The target is the Ragulator complex protein LAMTOR4 homolog from Dictyostelia.

Target sequence: MSAPDILKDFKGSLTIEQDGSISSASGILQESFYNNKEFASTIISMLHDVNKITSSNNQEFKRMTVSFSEQTFIVTAIGTKIYVVVQ

Starting antibody Fv, numbered sequentially along each chain: VH: EVKLVESGGGLVQPGGSLRLSCATSGFDFSEHLMAWVRQPPGKALEWLAFIPTFFNLETTDYSASVKGRFTISRDNSQSILYLQMNTLRAEDSATYYCARENTNIQAFDYWGQGTLVTVSA VL: QVLMTQTPLSLPVSLGDQASISCRSSQSLFGVLGYDNLEWYLQKPGQSPKLLIYKASNRASGVPDRFSGSGSGTDFTLKISRVEAEDLGVYYCFQTYSVPLTFGGGTKLEIK

Predicted starting complex, target first:
């Protein structure tokens, strides 16, 4: 199996479209705190700022990882969508 | 060196099926969104489908012209992209390209040479 | 779906001329990440497409600086400051804002 094993062990996921809307949510990210426009807007703002850093350094962006005491969020932009997962 | 090589094209009757393959090398295939794009002779490019492979959240998307008839898939262990084409029509006659999305710039930076599909009665 | 209209369909030039190709989308391509989801590709005769410009104005690796992309929202332009023989072929704009992803109809750059 060629997919990374880390991608099989997540507690939730969220998909954000280019218009800022949430198109799917799963696991703990279905909860109203996460499955709402304010949370999506926060994720988008973080990615926007990260893109400024990576574009100025000519470095390959792969994913943004945000760690809290009990949860880790992994965020990336692929195709037309923004993906959020929680470990 | 990044390489994409399509194969499996050929002559087929209307209503028939073909499976195209895109063999890849020189990059970590499992980290990249892949796409199929076709071009009828003398006509514009047409995007057909893409398949991402991030977080096992692979969601395939299709153009309306092929949805329900074509299936994009991938084998990450072999680094091969596929396009299963069923219920083929004369309008599906084209050169079929596979393309890789660059994860940093979100654009298709490498394309294969194309494989020709001819659907004729 | 997002309609992409390219003009002109054919653009005859002399070598060394400036060339300008227009692409108009039926809706804004400006996404929430702060850029326009618009790309330019060149397909030389008998070859596969090659990426020239991404995010409306950024040159892809290895693309000469005589190519420049500009515009935003719904109106985009590709300019070639001094056309060389290797620039001949068909130019396509391409939107990645929303599925289905769509190409413009193409602009053939050819010698007068």
């Amino acid at each position: 199996m060629s997919a990374p094993d880390i991608l099989k062990d997540f507690k939730g996921s969220l998909t954000i479209e280019q218009d800022g809307s949430i198109s799917s949510a799963s696991g703990i990210l279905q909860e109203s705190f996460y499955n709402n426009k304010e949370f999506a807007s926060t994720i988008i703002s973080m990615l926007h700022d990260v893109n400024k850093i990576t574009s100025s350094n000519n470095q390959e962006f792969k994913r943004m990882t945000v760690s809290f005491s009990e949860q880790t969020f992994i965020v990336t932009a692929i195709g037309t969508k923004i993906y959020v997962v929680v470990q | 060196e990044v390489k994409l090589v399509e194969s499996g094209g050929g002559l087929v009757q209307p209503g028939g099926s073909l499976r195209l393959s895109c063999a890849t090398s020189g990059f970590d295939f499992s980290e990249h969104l892949m796409a199929w794009v076709r071009q009828p002779p003398g006509k514009a490019l047409e995007w057909l489908a893409f398949i991402p492979t991030f977080f096992n959240l692979e969601t395939t998307d299709y153009s309306a012209s092929v949805k329900g008839r074509f299936t994009i898939s991938r084998d990450n262990s072999q680094s091969i992209l596929y396009l299963q084409m069923n219920t083929l029509r004369a309008e599906d006659s084209a050169t079929y390209y596979c393309a890789r999305e660059n994860t940093n710039i979100q654009a298709f930076d490498y394309w294969g040479q194309g494989t020709l599909v001819t659907v004729s009665a | 779906q997002v309609l992409m209209t390219q003009t002109p369909l054919s653009l005859p030039v002399s070598l060394g001329d400036q060339a300008s190709i227009s692409c108009r989308s039926s809706q804004s391509l400006f996404g929430v990440l702060g850029y326009d989801n618009l790309e330019w590709y060149l397909q030389k005769p008998g070859q596969s497409p090659k990426l020239l410009i991404y995010k409306a104005s950024n040159r892809a690796s290895g693309v000469p600086d005589r190519f420049s992309g500009s515009g935003s929202g719904t109106d985009f332009t590709l300019k070639i400051s001094r056309v060389e023989a290797e620039d001949l072929g068909v130019y396509y704009c391409f939107q990645t804002y929303s599925v289905p992803l769509t190409f413009g109809g193409g602009t053939k750059l050819e010698i007068k």

All structures and effects described here come from computational prediction, and binding has not been measured.

## Variant 1: heavy-chain 33

The starting design is the first template. The edit is heavy-chain Leu33 to Phe in CDR-H1, where the leucine rests against target Ile78. Predicted binding is essentially unchanged, and the template stays. Phenylalanine keeps that contact, while heavy-chain Glu101 reaches target Ile78 and light-chain Leu101 reaches target Thr80. Either hydrophobic side chain appears adequate here.

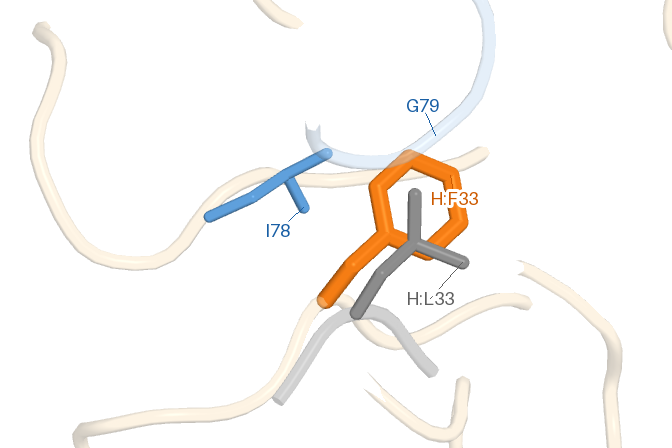
Heavy-chain Leu33 to Phe beside target Ile78 and Gly79, with the old side chain gray, the new one orange and target residues blue. Each close-up shows one of several predicted models, with close polar atoms joined by dashes; some don't hold up in repeat predictions, and the text doesn't count them.

## Variant 2: heavy-chain 55

Heavy-chain Phe55 to Glu replaces a CDR-H2 ring lying against target strand residues Ile74 and Val85. The edit is predicted to leave binding about the same and is not retained. Glutamate finds no lasting partner, but heavy-chain Thr53 and Phe54 meet target Pro4 and Leu7, respectively, which may compensate.

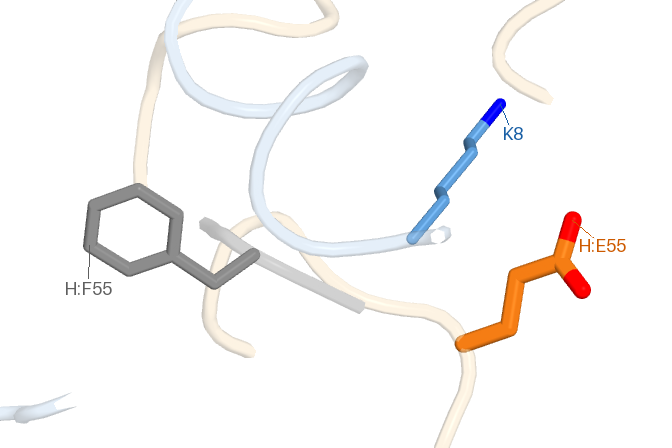
Heavy-chain Phe55 to Glu near target Lys8, with the old binder superimposed on the new pose.

## Variant 3: heavy-chain 54, light-chain 31 and 33

The edits are heavy-chain Phe54 to Leu, light-chain Gly31 to Asp and light-chain Leu33 to Ile. Phe54 covers target Thr76, Ile78 and Tyr83; in CDR-L1, Gly31 grazes target Gln18 and Leu33 contacts target Leu47 and Ile82. The combination is predicted to impair binding severely and is discarded. No reliable pose emerges, so neither a mechanism nor a responsible edit can be identified.

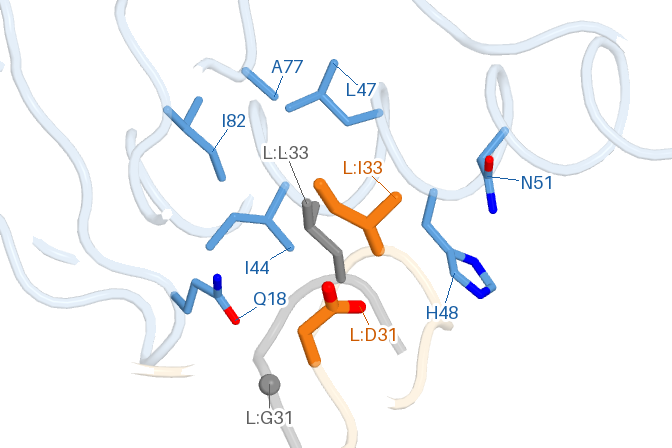
Light-chain Leu33 to Ile and Gly31 to Asp, with target residues including Gln18, Leu47 and Ile82.

## Variant 4: heavy-chain 55

Heavy-chain Phe55 to Ile again replaces the ring contacting target Ile74 and Val85. Little changes in predicted binding, and the template stands. Isoleucine makes no persistent contact, while light-chain Tyr97 gains one with target Asp19. With both glutamate and isoleucine tolerated, this ring seems dispensable in the starting design.

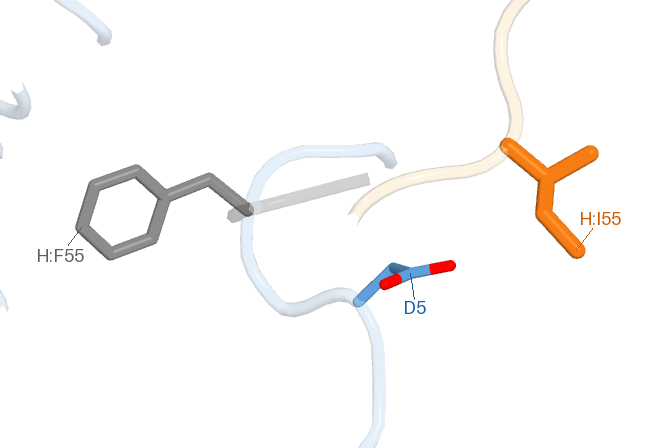
Heavy-chain Phe55 to Ile near target Asp5, with the old binder superimposed on the new pose.

## Variant 5: heavy-chain 54

Heavy-chain Phe54 to Met puts a flexible side chain in place of the ring on target Thr76, Ile78 and Tyr83. The predicted effect on binding is neutral, so phenylalanine stays. Methionine holds no stable contact, and the contacts do not explain why that loss is tolerated.

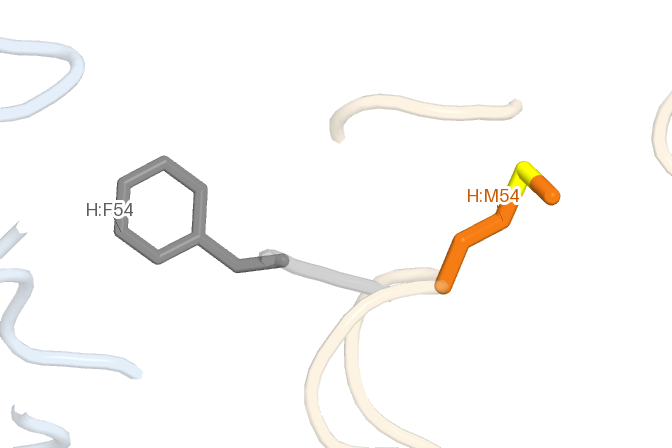
Heavy-chain Phe54 to Met, with the old binder superimposed on the new pose and no target residue close enough to draw.

## Variant 6: light-chain 32

Light-chain Val32 to Ala shortens a CDR-L1 residue that touches target Gln18, Asp19 and Ile44 and forms a backbone-to-backbone hydrogen bond with Gln18. Binding is predicted to hold steady, and the edit is not adopted. Alanine loses the Asp19 contact but keeps the rest and adds another hydrogen bond from its backbone to Gln18. The backbone probably matters more here than side-chain size.

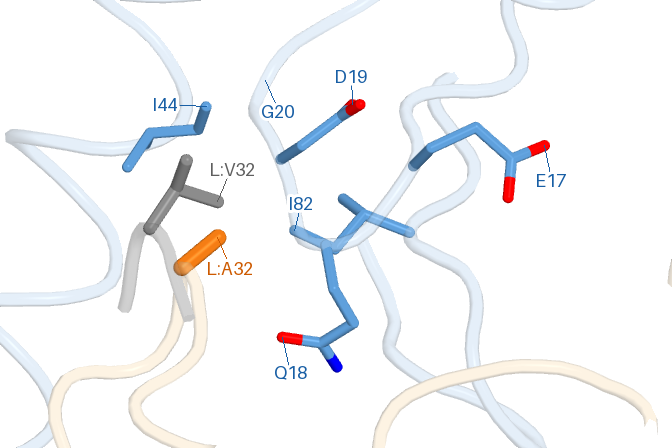
Light-chain Val32 to Ala, with target residues including Gln18, Asp19 and Ile44.

## Variant 7: light-chain 99

Light-chain Val99 to Tyr enlarges a CDR-L3 residue that only brushes target Thr80. The edit is predicted to impair binding and is dropped. The complex has no dependable pose; crowding of the target loop by the larger ring is possible but unconfirmed.

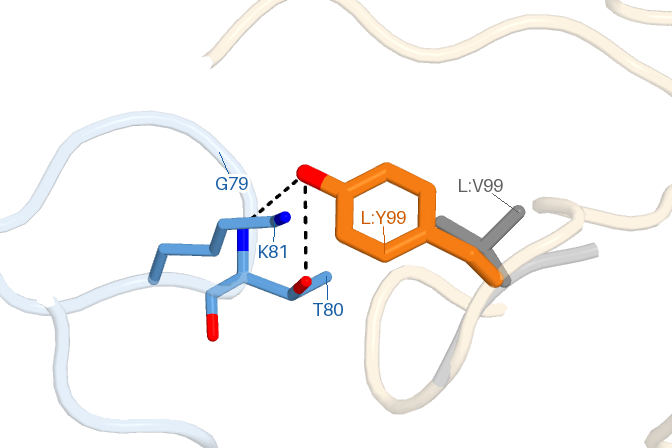
Light-chain Val99 to Tyr beside target Gly79, Thr80 and Lys81.

## Variant 8: heavy-chain 103

Heavy-chain Thr103 to Arg lengthens a CDR-H3 residue in marginal contact with target Glu60 and Phe61. This edit is predicted to improve binding, and the variant becomes the template. Arginine hydrogen-bonds to target Thr76 and the backbone of target Lys62, and lies against Lys62 and Ile78. Heavy-chain Phe54 also gains target Val85. Arginine's reach and hydrogen-bond donors apparently bridge loop and strand, outweighing the nearby positive charge of target Arg63.

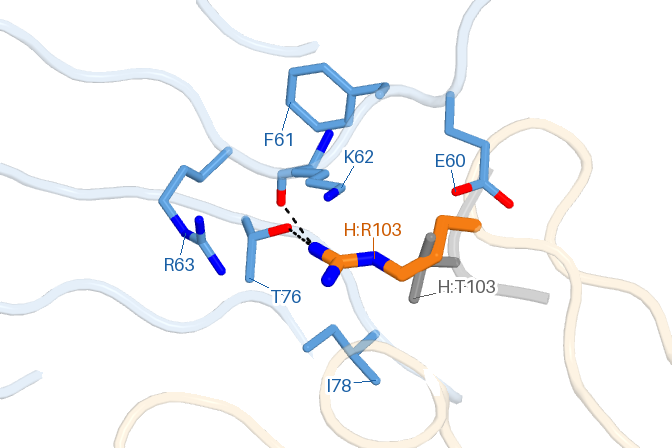
Heavy-chain Thr103 to Arg, with target residues including Lys62, Arg63, Thr76 and Ile78.

## Variant 9: heavy-chain 100, light-chain 31 and 101

Heavy-chain Arg100 to Lys accompanies light-chain Gly31 to Phe and light-chain Leu101 to Met. Arg100 has no regular target partner, while Gly31 and Leu101 skim target Gln18 and Thr80, respectively. Together the edits are predicted to impair binding greatly, and the template is kept. No credible pose is obtained. Loss of glycine's flexibility could contribute, as in variant 3, but neither variant isolates it.

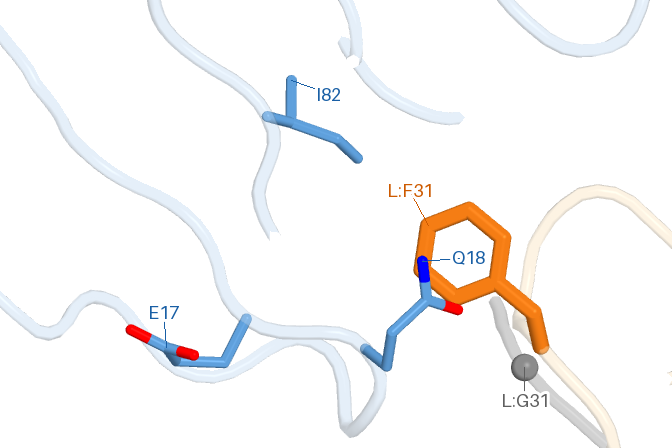
Light-chain Gly31 to Phe near target Glu17, Gln18 and Ile82, with the variant superimposed on the template's pose.

## Variant 10: heavy-chain 56, 101 and 102

The heavy-chain edits are Asn56 to Gly, Glu101 to Gln and Asn102 to His. Only Glu101 has a consistent contact, a hydrogen bond to the backbone of target Gly79. The set is predicted to improve binding, and all three edits enter the template. Gln101 keeps the bond, His102 lightly touches target Glu60, and Gly56 makes no lasting contact. These small differences do not explain the gain, and no single edit can be credited.

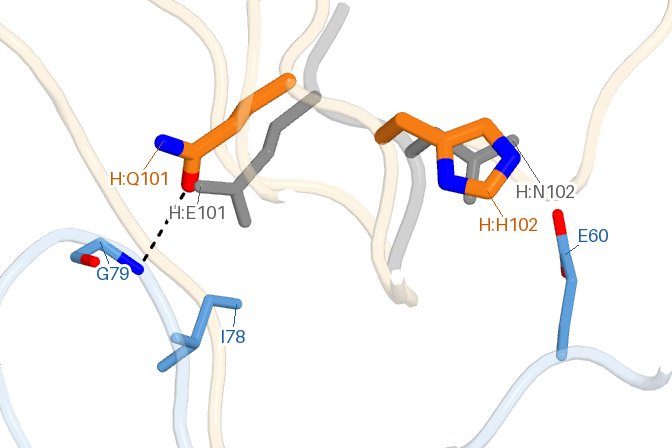
Heavy-chain Glu101 to Gln and Asn102 to His, with target Glu60, Ile78 and Gly79.

## Variant 11: heavy-chain 33 and 103, light-chain 33

This variant combines heavy-chain Leu33 to Asn, heavy-chain Arg103 to Leu and light-chain Leu33 to Ile. The heavy-chain leucine contacts target Ile78, and Arg103 bonds to target Lys62 and Thr76. The light-chain leucine touches target Leu47 and Ile82, its backbone bonding to target His48. The edits are predicted to impair binding sharply and are set aside.

Asn33 scarcely reaches Ile78, Leu103 keeps only nonpolar contact with Lys62, and Ile33 gains target Asn51 but loses the His48 bond. Heavy-chain Gln101 and Asn104 also lose their bonds to target Gly79 and Phe61. New contacts from heavy-chain Phe50 and light-chain Tyr35 seemingly cannot offset so many lost hydrogen bonds.

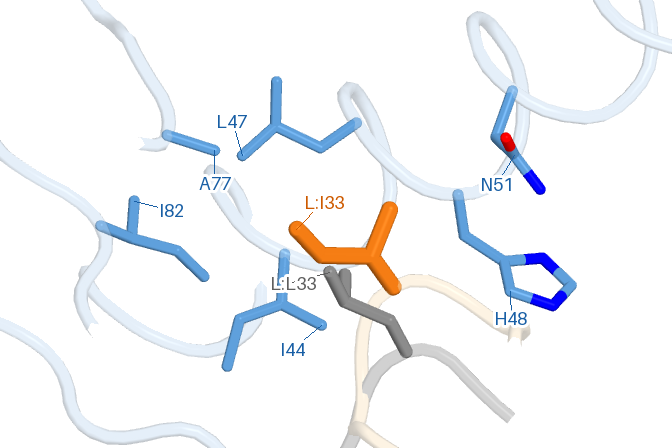
Light-chain Leu33 to Ile, with target residues including Leu47, His48, Asn51 and Ile82.

## Variant 12: heavy-chain 31, 103 and 106

The heavy-chain edits are Glu31 to Tyr, Arg103 to Tyr and Gln106 to Tyr. Glu31 forms a salt bridge with target Arg63, Arg103 bonds to target Lys62 and Thr76, and Gln106 bonds to the backbone of target Ala77. The three tyrosines are predicted to impair binding substantially, and none is kept. Tyr31 contacts Lys62 and hydrogen-bonds to Arg63, Tyr103 lies against target Phe61 and Lys62, and Tyr106 meets Ala77. The original polar interactions disappear, along with light-chain Leu33's bond to target His48, suggesting that aromatic packing is a poor substitute.

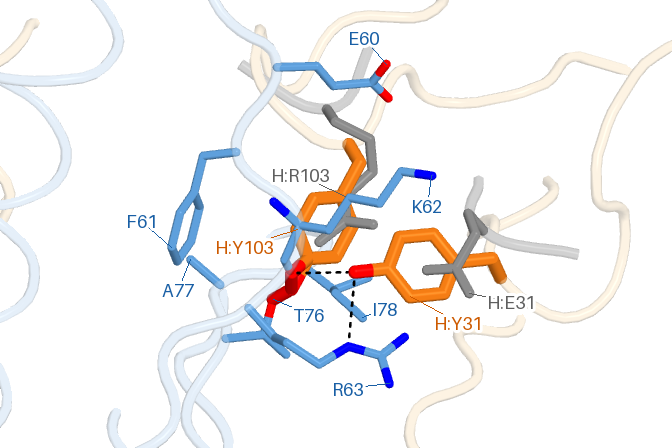
Heavy-chain Arg103 to Tyr and Glu31 to Tyr, with target residues including Phe61, Lys62, Arg63 and Thr76.

## Variant 13: heavy-chain 54 and 58, light-chain 34

Heavy-chain Phe54 to Trp is joined by heavy-chain Glu58 to Pro and light-chain Gly34 to Tyr. Phe54 now covers target Ile74, Thr76, Tyr83 and Val85, Glu58 has no fixed partner, and Gly34 grazes target His48. Predicted binding is comparable, leaving the template in place. Tryptophan extends to target Arg63 and Ile78, proline meets Tyr83, and tyrosine rests on His48. These gains may be cancelled by heavy-chain Phe55 losing its Arg63 contact and light-chain Leu33 its His48 bond.

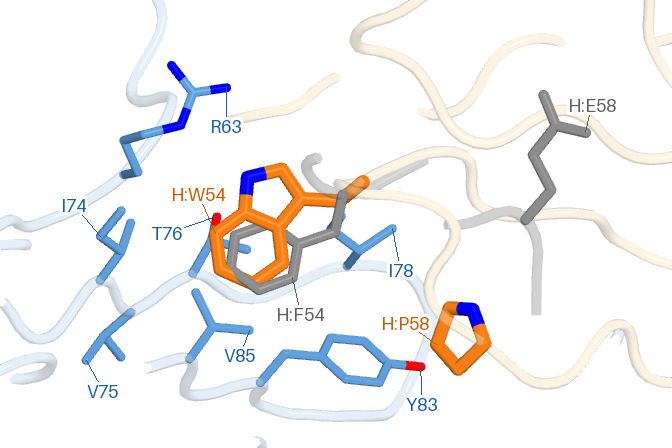
Heavy-chain Phe54 to Trp and Glu58 to Pro, with target residues including Arg63, Ile74, Tyr83 and Val85.

## Variant 14: heavy-chain 53

Heavy-chain Thr53 to Asn alters a CDR-H2 residue at the fringe of target Ile78. The edit is predicted to improve binding and joins the template. Asparagine remains peripheral, but heavy-chain Gly56 gains a backbone-to-backbone hydrogen bond with target Met1, while heavy-chain Gln106 loses its bond to target Ala77. The benefit is probably indirect, perhaps through the loop's shape.

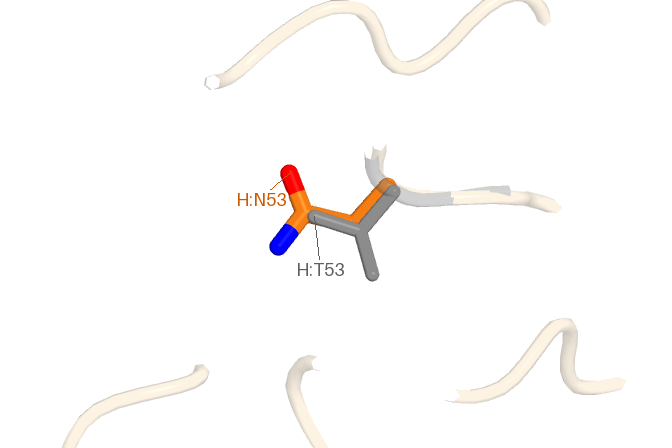
Heavy-chain Thr53 to Asn, with no target residue close enough to draw.

## Variant 15: heavy-chain 104, light-chain 31 and 34

The edits are heavy-chain Asn104 to Arg, light-chain Gly31 to Ile and light-chain Gly34 to Ser. Asn104 hydrogen-bonds to the backbone of target Gln59 and Phe61 and contacts Glu60, while the glycines brush target Gln18 and His48, respectively. This set is predicted to impair binding heavily and is not carried forward. Arg104 only skims Gln59 and Glu60, Ile31 packs against Gln18, and Ser34 remains marginal. Heavy-chain Gln106 regains its Ala77 bond, but the bonds to target Met1 and His48 vanish. Arginine may be too long to replace asparagine's close-range bonds, although the glycine edits could also contribute.

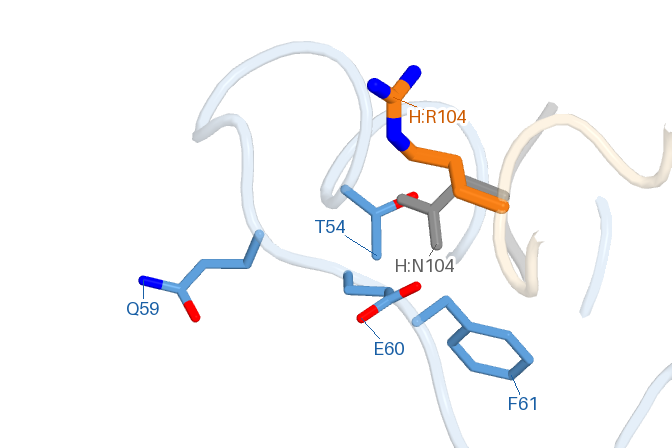
Heavy-chain Asn104 to Arg, with target Thr54, Gln59, Glu60 and Phe61.

## Variant 16: heavy-chain 57

Heavy-chain Leu57 to Gly removes a CDR-H2 side chain resting on target Tyr83. The deletion of this side chain is predicted to impair binding, so leucine stays. Glycine makes no stable contact, heavy-chain Pro52 loses target Ile78, and heavy-chain Phe54 loses target Ile74 and Thr76. Phe54 instead meets target Ile6, and heavy-chain Thr59 hydrogen-bonds to Tyr83. Leucine likely helps seat the loop on the target's strands.

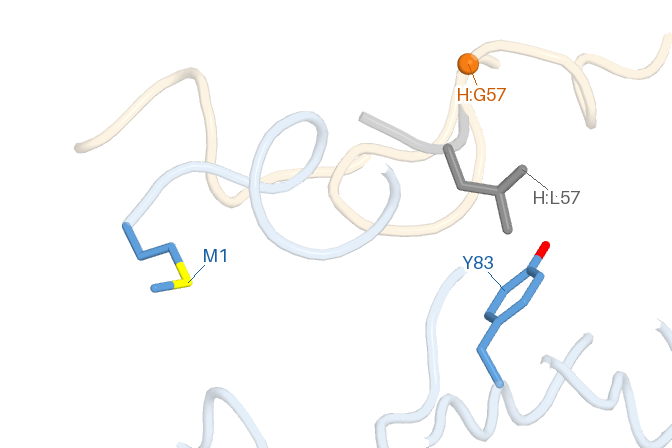
Heavy-chain Leu57 to Gly, with target Met1 and Tyr83.

## The final design and what the predictions favor

Variant 14 is the best design, carrying heavy-chain Thr53 to Asn, Asn56 to Gly, Glu101 to Gln, Asn102 to His and Thr103 to Arg. It is predicted to bind far better than the start, with moderate confidence in the modelled interface.

Final sequence: VH: EVKLVESGGGLVQPGGSLRLSCATSGFDFSEHLMAWVRQPPGKALEWLAFIPNFFGLETTDYSASVKGRFTISRDNSQSILYLQMNTLRAEDSATYYCARQHRNIQAFDYWGQGTLVTVSA VL: QVLMTQTPLSLPVSLGDQASISCRSSQSLFGVLGYDNLEWYLQKPGQSPKLLIYKASNRASGVPDRFSGSGSGTDFTLKISRVEAEDLGVYYCFQTYSVPLTFGGGTKLEIK

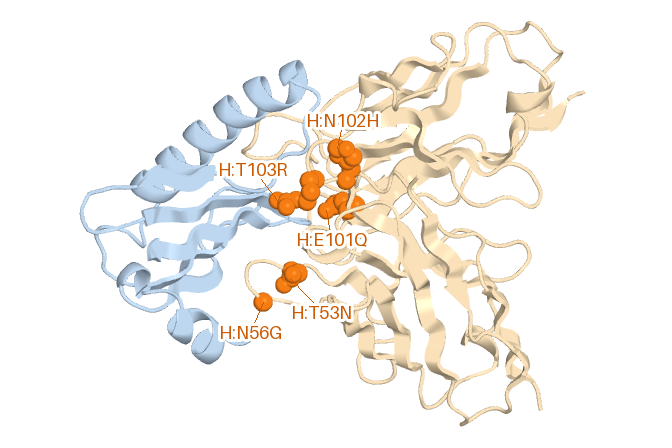
The final complex, with the target pale blue, the binder pale orange and side chains that differ from the start as orange spheres.

The predictions favor hydrophobic cover on the target's strands: heavy-chain Leu33 and Pro52 on Ile78, Leu57 on Tyr83, and Phe54 across the patch from Ile74 to Val85. Heavy-chain positions 54 and 55 tolerate some substitutions, and extra bulk at heavy-chain 33 or 54 shows no clear benefit.

The target's loops favor polar partners: acidic heavy-chain Glu31 for Arg63, long Arg103 for the Lys62 backbone and neighboring strand residue Thr76, compact Asn104 for the Gln59 and Phe61 backbone, and Gln101 for Gly79. Heavy-chain Gly56 and light-chain Val32 add backbone bonds to target Met1 and Gln18, while light-chain Leu33 supplies hydrophobic contact with target Leu47 and Ile82.

The predictions argue against glycine at heavy-chain 57 and tyrosine at light-chain 99. Replacing heavy-chain Arg103, heavy-chain Asn104 or light-chain Gly31, or putting isoleucine at light-chain 33, also looks risky, although those edits appear only in combinations.